Design review of a nanobody against a HigA family antidote protein

Target, an addiction module antidote protein from unclassified Candidatus Rokubacteria: MKPRHPIHPGEILLEEFLRPAGLHQRQLAAKLGWTAAKLNELVKGKRGVTADSALDLAKALGTSPELWMNLQMMWDLRRAEIRRKAS

Starting nanobody (VHH): DVQLVESGGGLVQPGGSLRLSCAASGDIFISLRAGWYRQAPGKQRELVATISERDKTKYADSVKGRFTISRDNAKNTVYLQMNSLRPEDTAVYYCNARAILRDGYLQKYWGQGTLVTVSS

Structure prediction before any mutation:
């Protein structure tokens, strides 16, 4: 079994929603009412998902908002565990 | 490792019905989407049906109105109810699922397939 890393909500957005639908980031940002920079930061894992962003994503993509909040929670928890193990 | 295990295939007469199951092993936390694909001998694998995280479904035109995809998240199982089966539905049926395990890992698997034969 190869080592795995925790997955960021932005990676899910890119790989499971944008790529399969052929949806460009600019198209999604316009639909969300977000700047292109905000969306790109999320996709690159530099920005997290807030509750407001989760609601926006859910509406635009036809998911539950809980999907995005759960992804963010998992990311935050796994990142914290990694930091604590390293200290 | 996590595996998808299909079951429910077999030999059935035209007009008959079968129910396929796809059970995922492993400690799944977030179920993203699942689907059924099929491949007849000498043909490319084709999409049959998908079901989204929020249970939105899509179907290939050739099966619409005859097949139903559904999901039981408590059992980590996806189903394909196949009614009014025709000889052209003969194929190996594969499930595909995408889910995140409790340790934060994305699981993307194809099952090994289950054979459906529709013949007199």
């Amino acid at each position: 079994m190869k080592p795995r890393h925790p997955i960021h909500p932005g990676e899910i957005l890119l790989e499971e929603f944008l790529r399969p639908a052929g949806l460009h980031q600019r198209q999604l940002a316009a639909k969300l009412g977000w700047t292109a920079a905000k969306l790109n930061e999320l996709v690159k894992g530099k920005r997290g998902v807030t509750a407001d962003s989760a609601l926006d994503l859910a509406k635009a993509l036809g998911t539950s908002p809980e999907l995005w909040m759960n992804l963010q929670m998992m990311w935050d928890l796994r990142r914290a565990e990694i930091r604590r193990k390293a200290s | 490792d996590v595996q998808l295990v299909e079951s429910g295939g077999g030999l059935v007469q035209p007009g008959g019905s079968l129910r396929l199951s796809c059970a995922a092993s492993g400690d799944i936390f977030i179920s993203l989407r699942a689907g059924w694909y099929r491949q007849a001998p000498g043909k490319q694998r084709e999409l049959v049906a998908t079901i989204s995280e929020r249970d939105k479904t899509k179907y290939a035109d050739s099966v619409k109105g005859r097949f139903t995809i559904s999901r039981d998240n408590a059992k980590n199982t996806v189903y394909l109810q196949m009614n009014s089966l025709r000889p052209e539905d003969t194929a190996v049926y594969y499930c595909n699922a995408r889910a995140i395990l409790r340790d934060g890992y994305l699981q993307k698997y194809w099952g090994q397939g289950t054979l459906v034969t529709v013949s007199s």

Residues are numbered sequentially along each chain, without an antibody numbering scheme. The site spans the target's Arg4 to Ile7 loop, helical residues Ile12 and Glu16, the loop around Ser64, and a helical face from Leu67 to Arg78. At the start, binder Arg33, Arg98 and Lys108 form salt bridges with target Glu16. CDR1 covers much of the helical face, CDR2 meets the Ser64 loop, and CDR3 runs beside target Ile7. All structures and outcomes here are computed predictions, not experimental measurements. Each design is made from and compared with the template, the best design so far.

1. With p.Glu53Val + p.Arg102Leu + p.Tyr105Arg in place, the target is predicted to be engaged about as well as by the template, which stays. Binder position 53 trades hydrogen bonds to target Ser64 and packing on Leu67 for contact with Glu16 and Phe17. Binder Leu102 gains a backbone hydrogen bond to target Arg78, while position 105 keeps target Arg4 but leaves His5. Gains and losses may cancel.

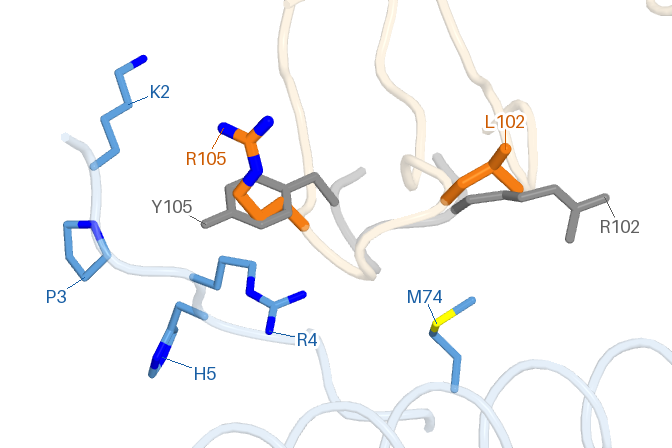
Mutations p.Tyr105Arg + p.Arg102Leu, old side chains gray and new ones orange, with target Arg4, His5 and Met74 in blue. The close-ups each come from a single predicted structure, whose polar contacts are dashed; the description keeps to bonds found in a majority of the models.

2. Mutation p.Tyr105Trp is predicted to preserve affinity, and the template is unchanged. Tyrosine rests against target Arg4 and His5, whereas tryptophan only grazes Pro3, Arg4 and Ile7. Binder Leu106 shifts from target Ile7 to Glu16. The larger ring appears to add nothing useful.

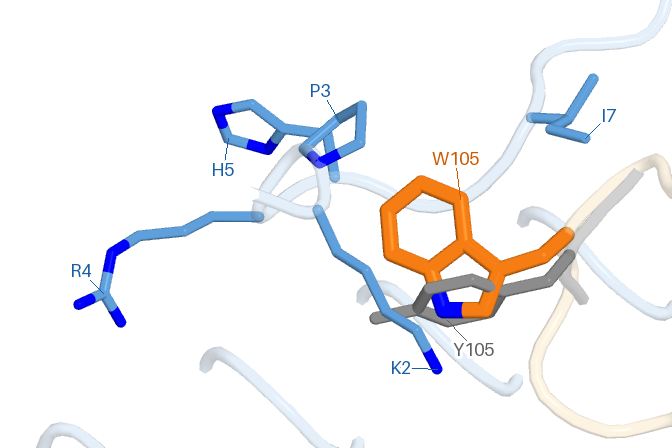
Mutation p.Tyr105Trp with target Pro3, Arg4, His5 and Ile7.

3. One would expect the p.Tyr105Arg variant to bind more tightly, and it becomes the template. The arginine loses target His5 and lies against target Arg4, bringing like charges together. That is normally unfavorable, so the contacts do not explain the gain.

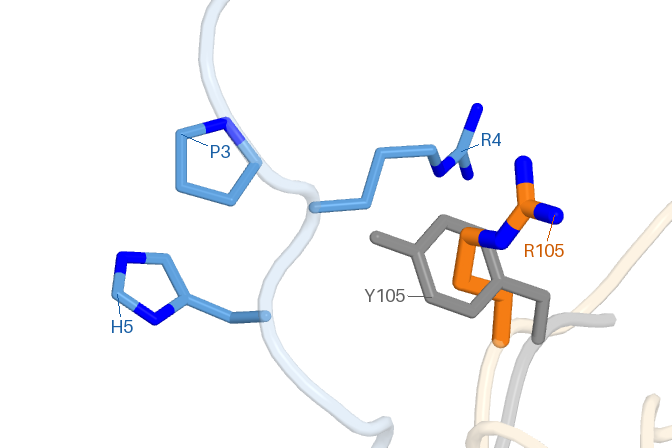
Mutation p.Tyr105Arg with target Pro3, Arg4 and His5.

4. The change is p.Arg54Tyr, and the modelled hold on the target is looser. Tyrosine covers target Gly62, Thr63 and Ser64 but lacks arginine's hydrogen bond to the Thr63 backbone. Next door, binder Glu53 loses a hydrogen bond to target Ser64 and its contact with Leu67. Extra packing seems a poor substitute for these polar links.

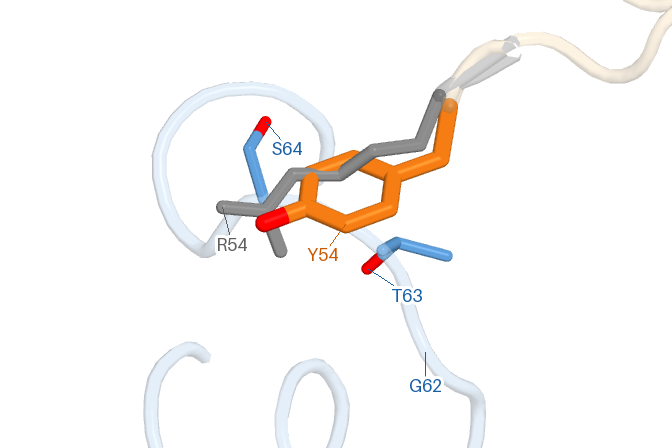
Mutation p.Arg54Tyr with target Gly62, Thr63 and Ser64.

5. Carrying p.Leu32His + p.Glu53Leu + p.Leu106Ile, the binder is predicted to be severely impaired and cannot be placed reliably. In the template, binder Leu32 makes only slight contact, Glu53 bonds to target Ser64, and Leu106 sits against target Ile7 and Ile12. This design alone cannot apportion the damage.

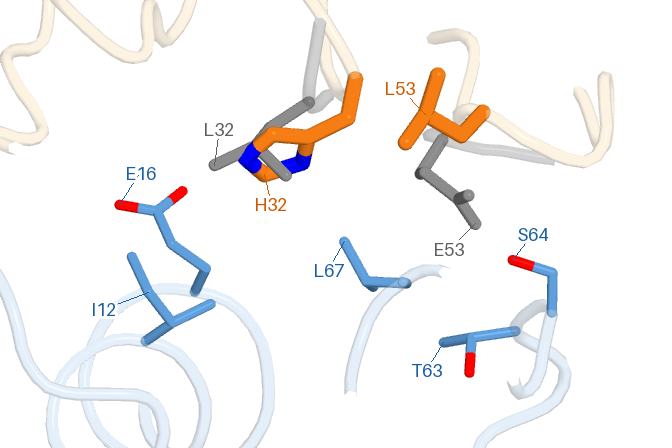
Mutations p.Glu53Leu + p.Leu32His laid onto the template's pose, with target Ile12, Glu16, Ser64 and Leu67.

6. The model says p.Lys56Arg + p.Ile100Val + p.Gly104Ser strengthens the interface, and all three enter the template. Binder Ser104 keeps glycine's backbone pairing with target Ile7, adds a hydrogen bond to that backbone, and contacts target Pro6 and Met74. Binder position 100 moves from target Ile12 and Leu71 to Met74, while position 56 now brushes target Gly62. Serine's small, hydrogen-bonding side chain is a plausible contributor, but its effect is not isolated.

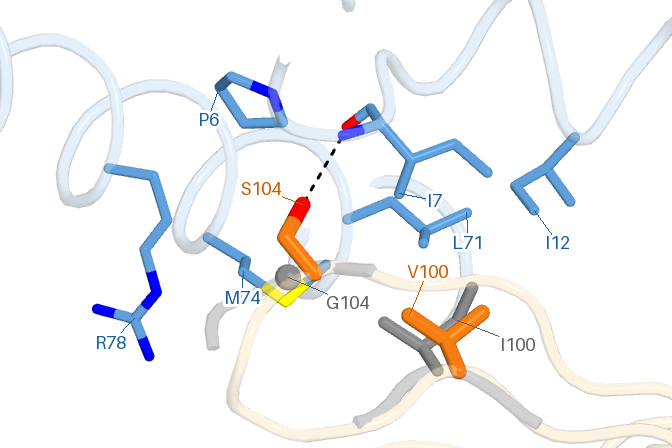
Mutations p.Gly104Ser + p.Ile100Val with target Pro6, Ile7, Ile12, Leu71 and Met74.

7. With p.Glu53Tyr in place, predicted engagement is far worse than the template's, and the binding mode is uncertain. Glutamate hydrogen-bonds to both backbone and side chain of target Ser64 and leans on Leu67. A bulky phenol probably cannot reproduce that fit.

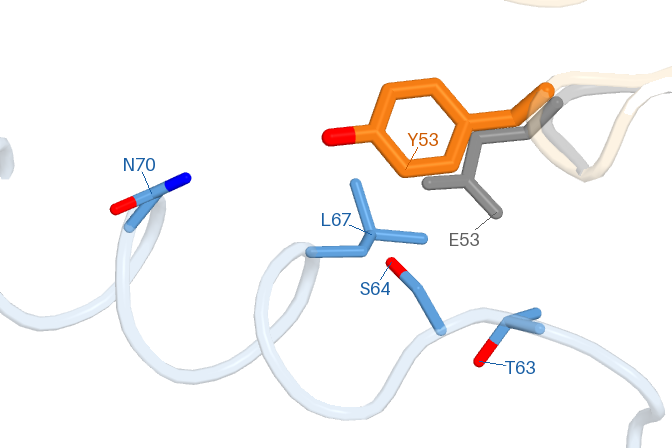
Mutation p.Glu53Tyr laid onto the template's pose, with target Thr63, Ser64, Leu67 and Asn70.

8. Mutation p.Leu106Met is predicted to reduce affinity relative to the template. Methionine reaches the same target residues as leucine: Ile7, Ile12 and Glu16. CDR1 contacts shift, with binder Arg33 losing target Pro20. Leucine's branched, less flexible shape may fit better, though the contacts at this position show no difference.

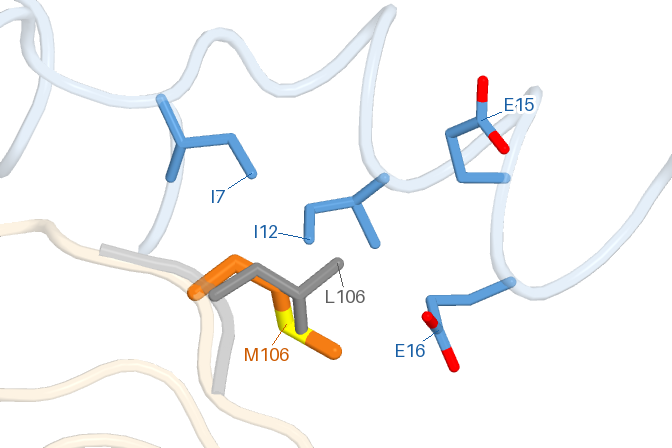
Mutation p.Leu106Met with target Ile7, Ile12, Glu15 and Glu16.

9. One would expect the p.Leu32Asp + p.Leu101Tyr + p.Arg102Ile variant to bind far more weakly than the template, and no dependable complex emerges. Binder Leu32 lies against target Glu16, where aspartate could be repelled. Binder Leu101 only skims target Met74, and the backbone of binder Arg102 bonds to target Arg78. Any of these mutations could contribute.

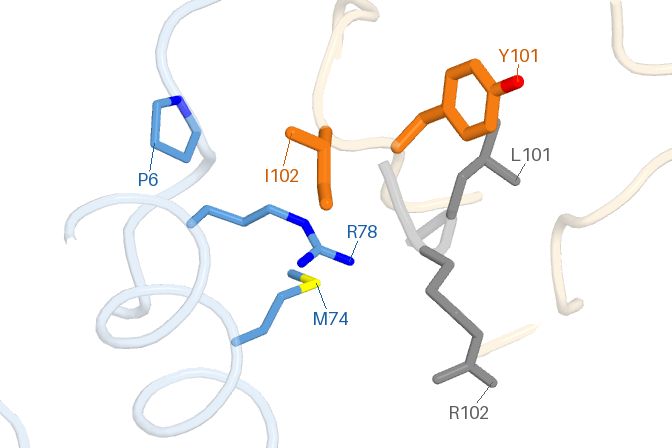
Mutations p.Arg102Ile + p.Leu101Tyr laid onto the template's pose, with target Pro6, Met74 and Arg78.

10. The change is p.Arg54Gln + p.Arg98Lys + p.Val100Gln, and the computed hold is far looser, with no trustworthy placement. In the template these positions respectively supply a hydrogen bond to target Thr63, a salt bridge to Glu16 and nonpolar contact with Met74. Shorter replacements for the arginines and a polar group beside methionine are plausible costs that cannot be separated here.

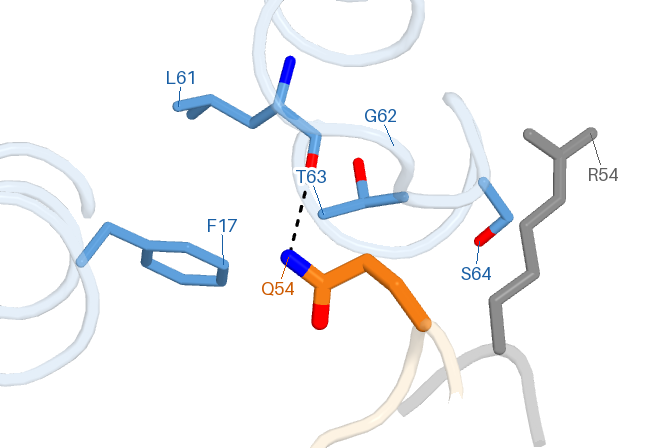
Mutation p.Arg54Gln with target Phe17, Gly62, Thr63 and Ser64.

11. Carrying p.Arg54Ser, the binder is impaired in predicted binding. Serine bonds to the backbone of target Gly62 instead of Thr63 and no longer reaches Ser64. Binder Arg33 also loses its hydrogen bond to the target Glu16 backbone. Together with design 4, this suggests that arginine's reach and hydrogen bonding suit this loop.

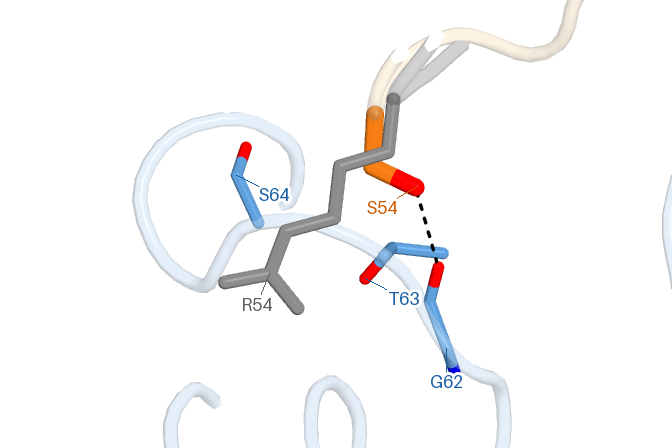
Mutation p.Arg54Ser with target Gly62, Thr63 and Ser64.

12. The model says p.Leu106Ala greatly weakens the interface, leaving the binder's position unresolved. Leucine spans target Ile7, Ile12 and Glu16, and a methyl group is probably too small to cover this largely nonpolar patch.

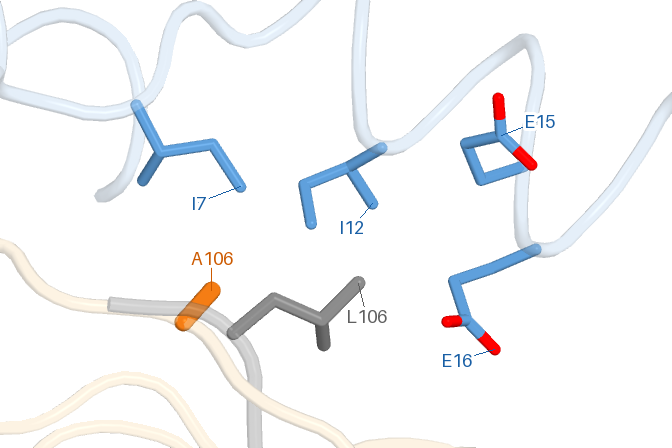
Mutation p.Leu106Ala with target Ile7, Ile12, Glu15 and Glu16.

13. With p.Glu53Arg + p.Arg102Ile + p.Leu106Phe in place, modelled engagement is far worse than the template's, and no new contacts can be trusted. The mutations reverse the charge facing target Ser64, add branching near the backbone that bonds to target Arg78, and put a ring where leucine meets target Ile7 and Ile12. Their separate costs are unknown.

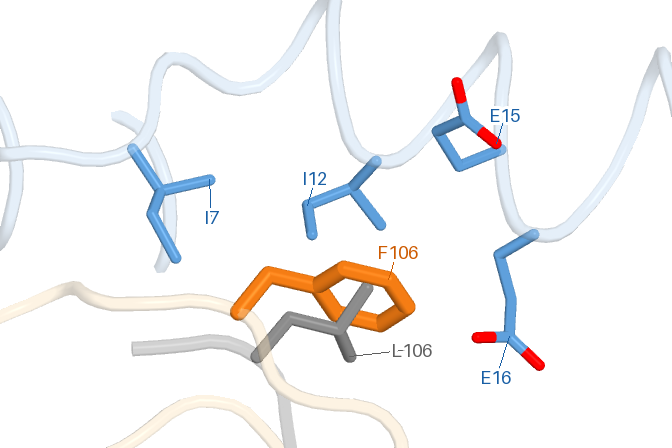
Mutation p.Leu106Phe with target Ile7, Ile12, Glu15 and Glu16.

14. The combination p.Glu53Gly + p.Leu101Trp + p.Arg102Met is predicted to reduce affinity sharply, without a settled binding mode. Glycine has no side chain to replace glutamate's contacts with target Ser64 and Leu67. The CDR3 mutations, near target Met74 and Arg78, may add to the loss.

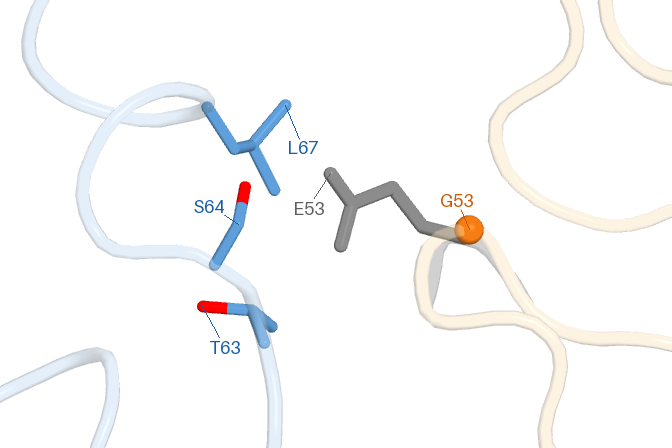
Mutation p.Glu53Gly laid onto the template's pose, with target Thr63, Ser64 and Leu67.

15. One would expect the p.Asp103Ser variant to bind more tightly, and it becomes the template. Aspartate has only marginal contact with target Arg78, serine has no consistent partner, and binder Leu106 loses target Ile7. These contacts do not account for the improvement.

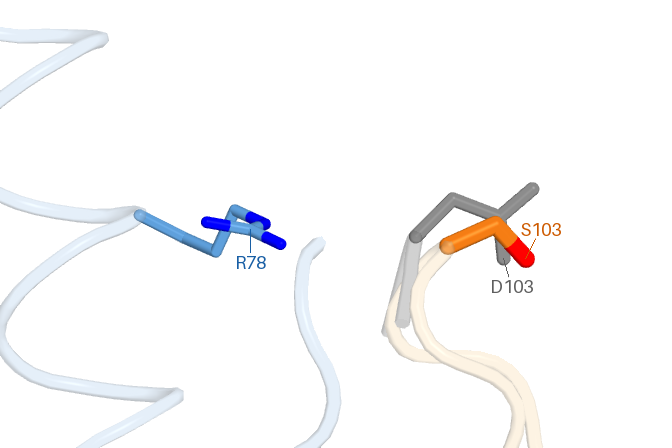
Mutation p.Asp103Ser with target Arg78.

16. The change is p.Glu53Leu, and the predicted hold is far looser, with no reliable pose. Leucine's side chain cannot hydrogen-bond to target Ser64, a likely cost that may also explain design 5. Those bonds are not indispensable in every setting, however: valine is tolerated in design 1, alongside other mutations and with different contacts.

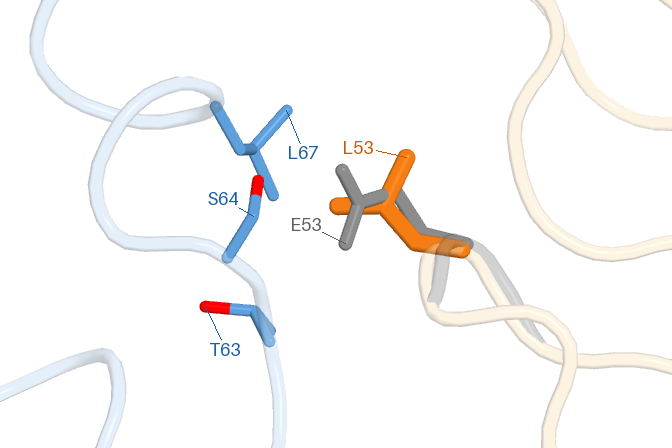
Mutation p.Glu53Leu laid onto the template's pose, with target Thr63, Ser64 and Leu67.

The best overall is design 15, which carries p.Lys56Arg + p.Ile100Val + p.Asp103Ser + p.Gly104Ser + p.Tyr105Arg. It is predicted to bind far better than the starting nanobody, and its interface is modelled with confidence.

Final sequence: DVQLVESGGGLVQPGGSLRLSCAASGDIFISLRAGWYRQAPGKQRELVATISERDRTKYADSVKGRFTISRDNAKNTVYLQMNSLRPEDTAVYYCNARAVLRSSRLQKYWGQGTLVTVSS

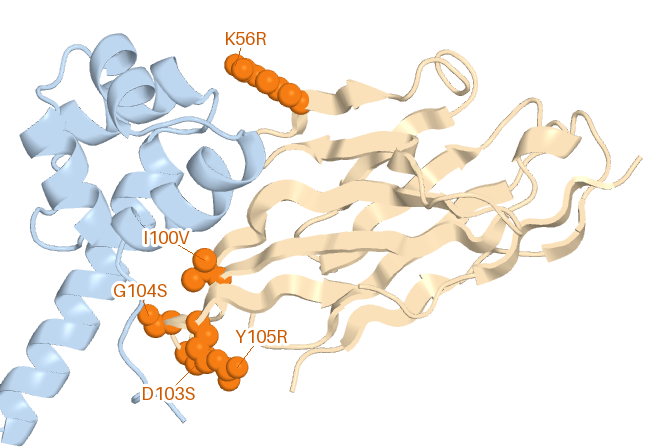
The whole final complex, target pale blue and binder pale orange, with side chains that differ from the start as orange spheres.

The predictions favor hydrogen-bonding side chains against the target's Thr63 and Ser64, specifically binder Glu53 and Arg54. They also favor leucine at binder position 106, against target Ile12 and Glu16, where even methionine does worse. Binder Arg33 and Arg98 provide positive charge for target Glu16, while binder Phe29, Ile30 and Val100 cover the nonpolar face around target Leu71 and Met74. These charged and nonpolar roles rest on modelled contacts, since none is tested alone.

In CDR3, the predictions favor Ser103 and Arg105 for reasons the contacts leave open. Binder Ser104, which pairs with the target Ile7 backbone, is favored as a set with Arg56 and Val100. The models argue against leucine or tyrosine at binder position 53, tyrosine or serine at 54, and methionine or especially alanine at 106. More tentatively, they discourage an acidic residue at 32, beside target Glu16.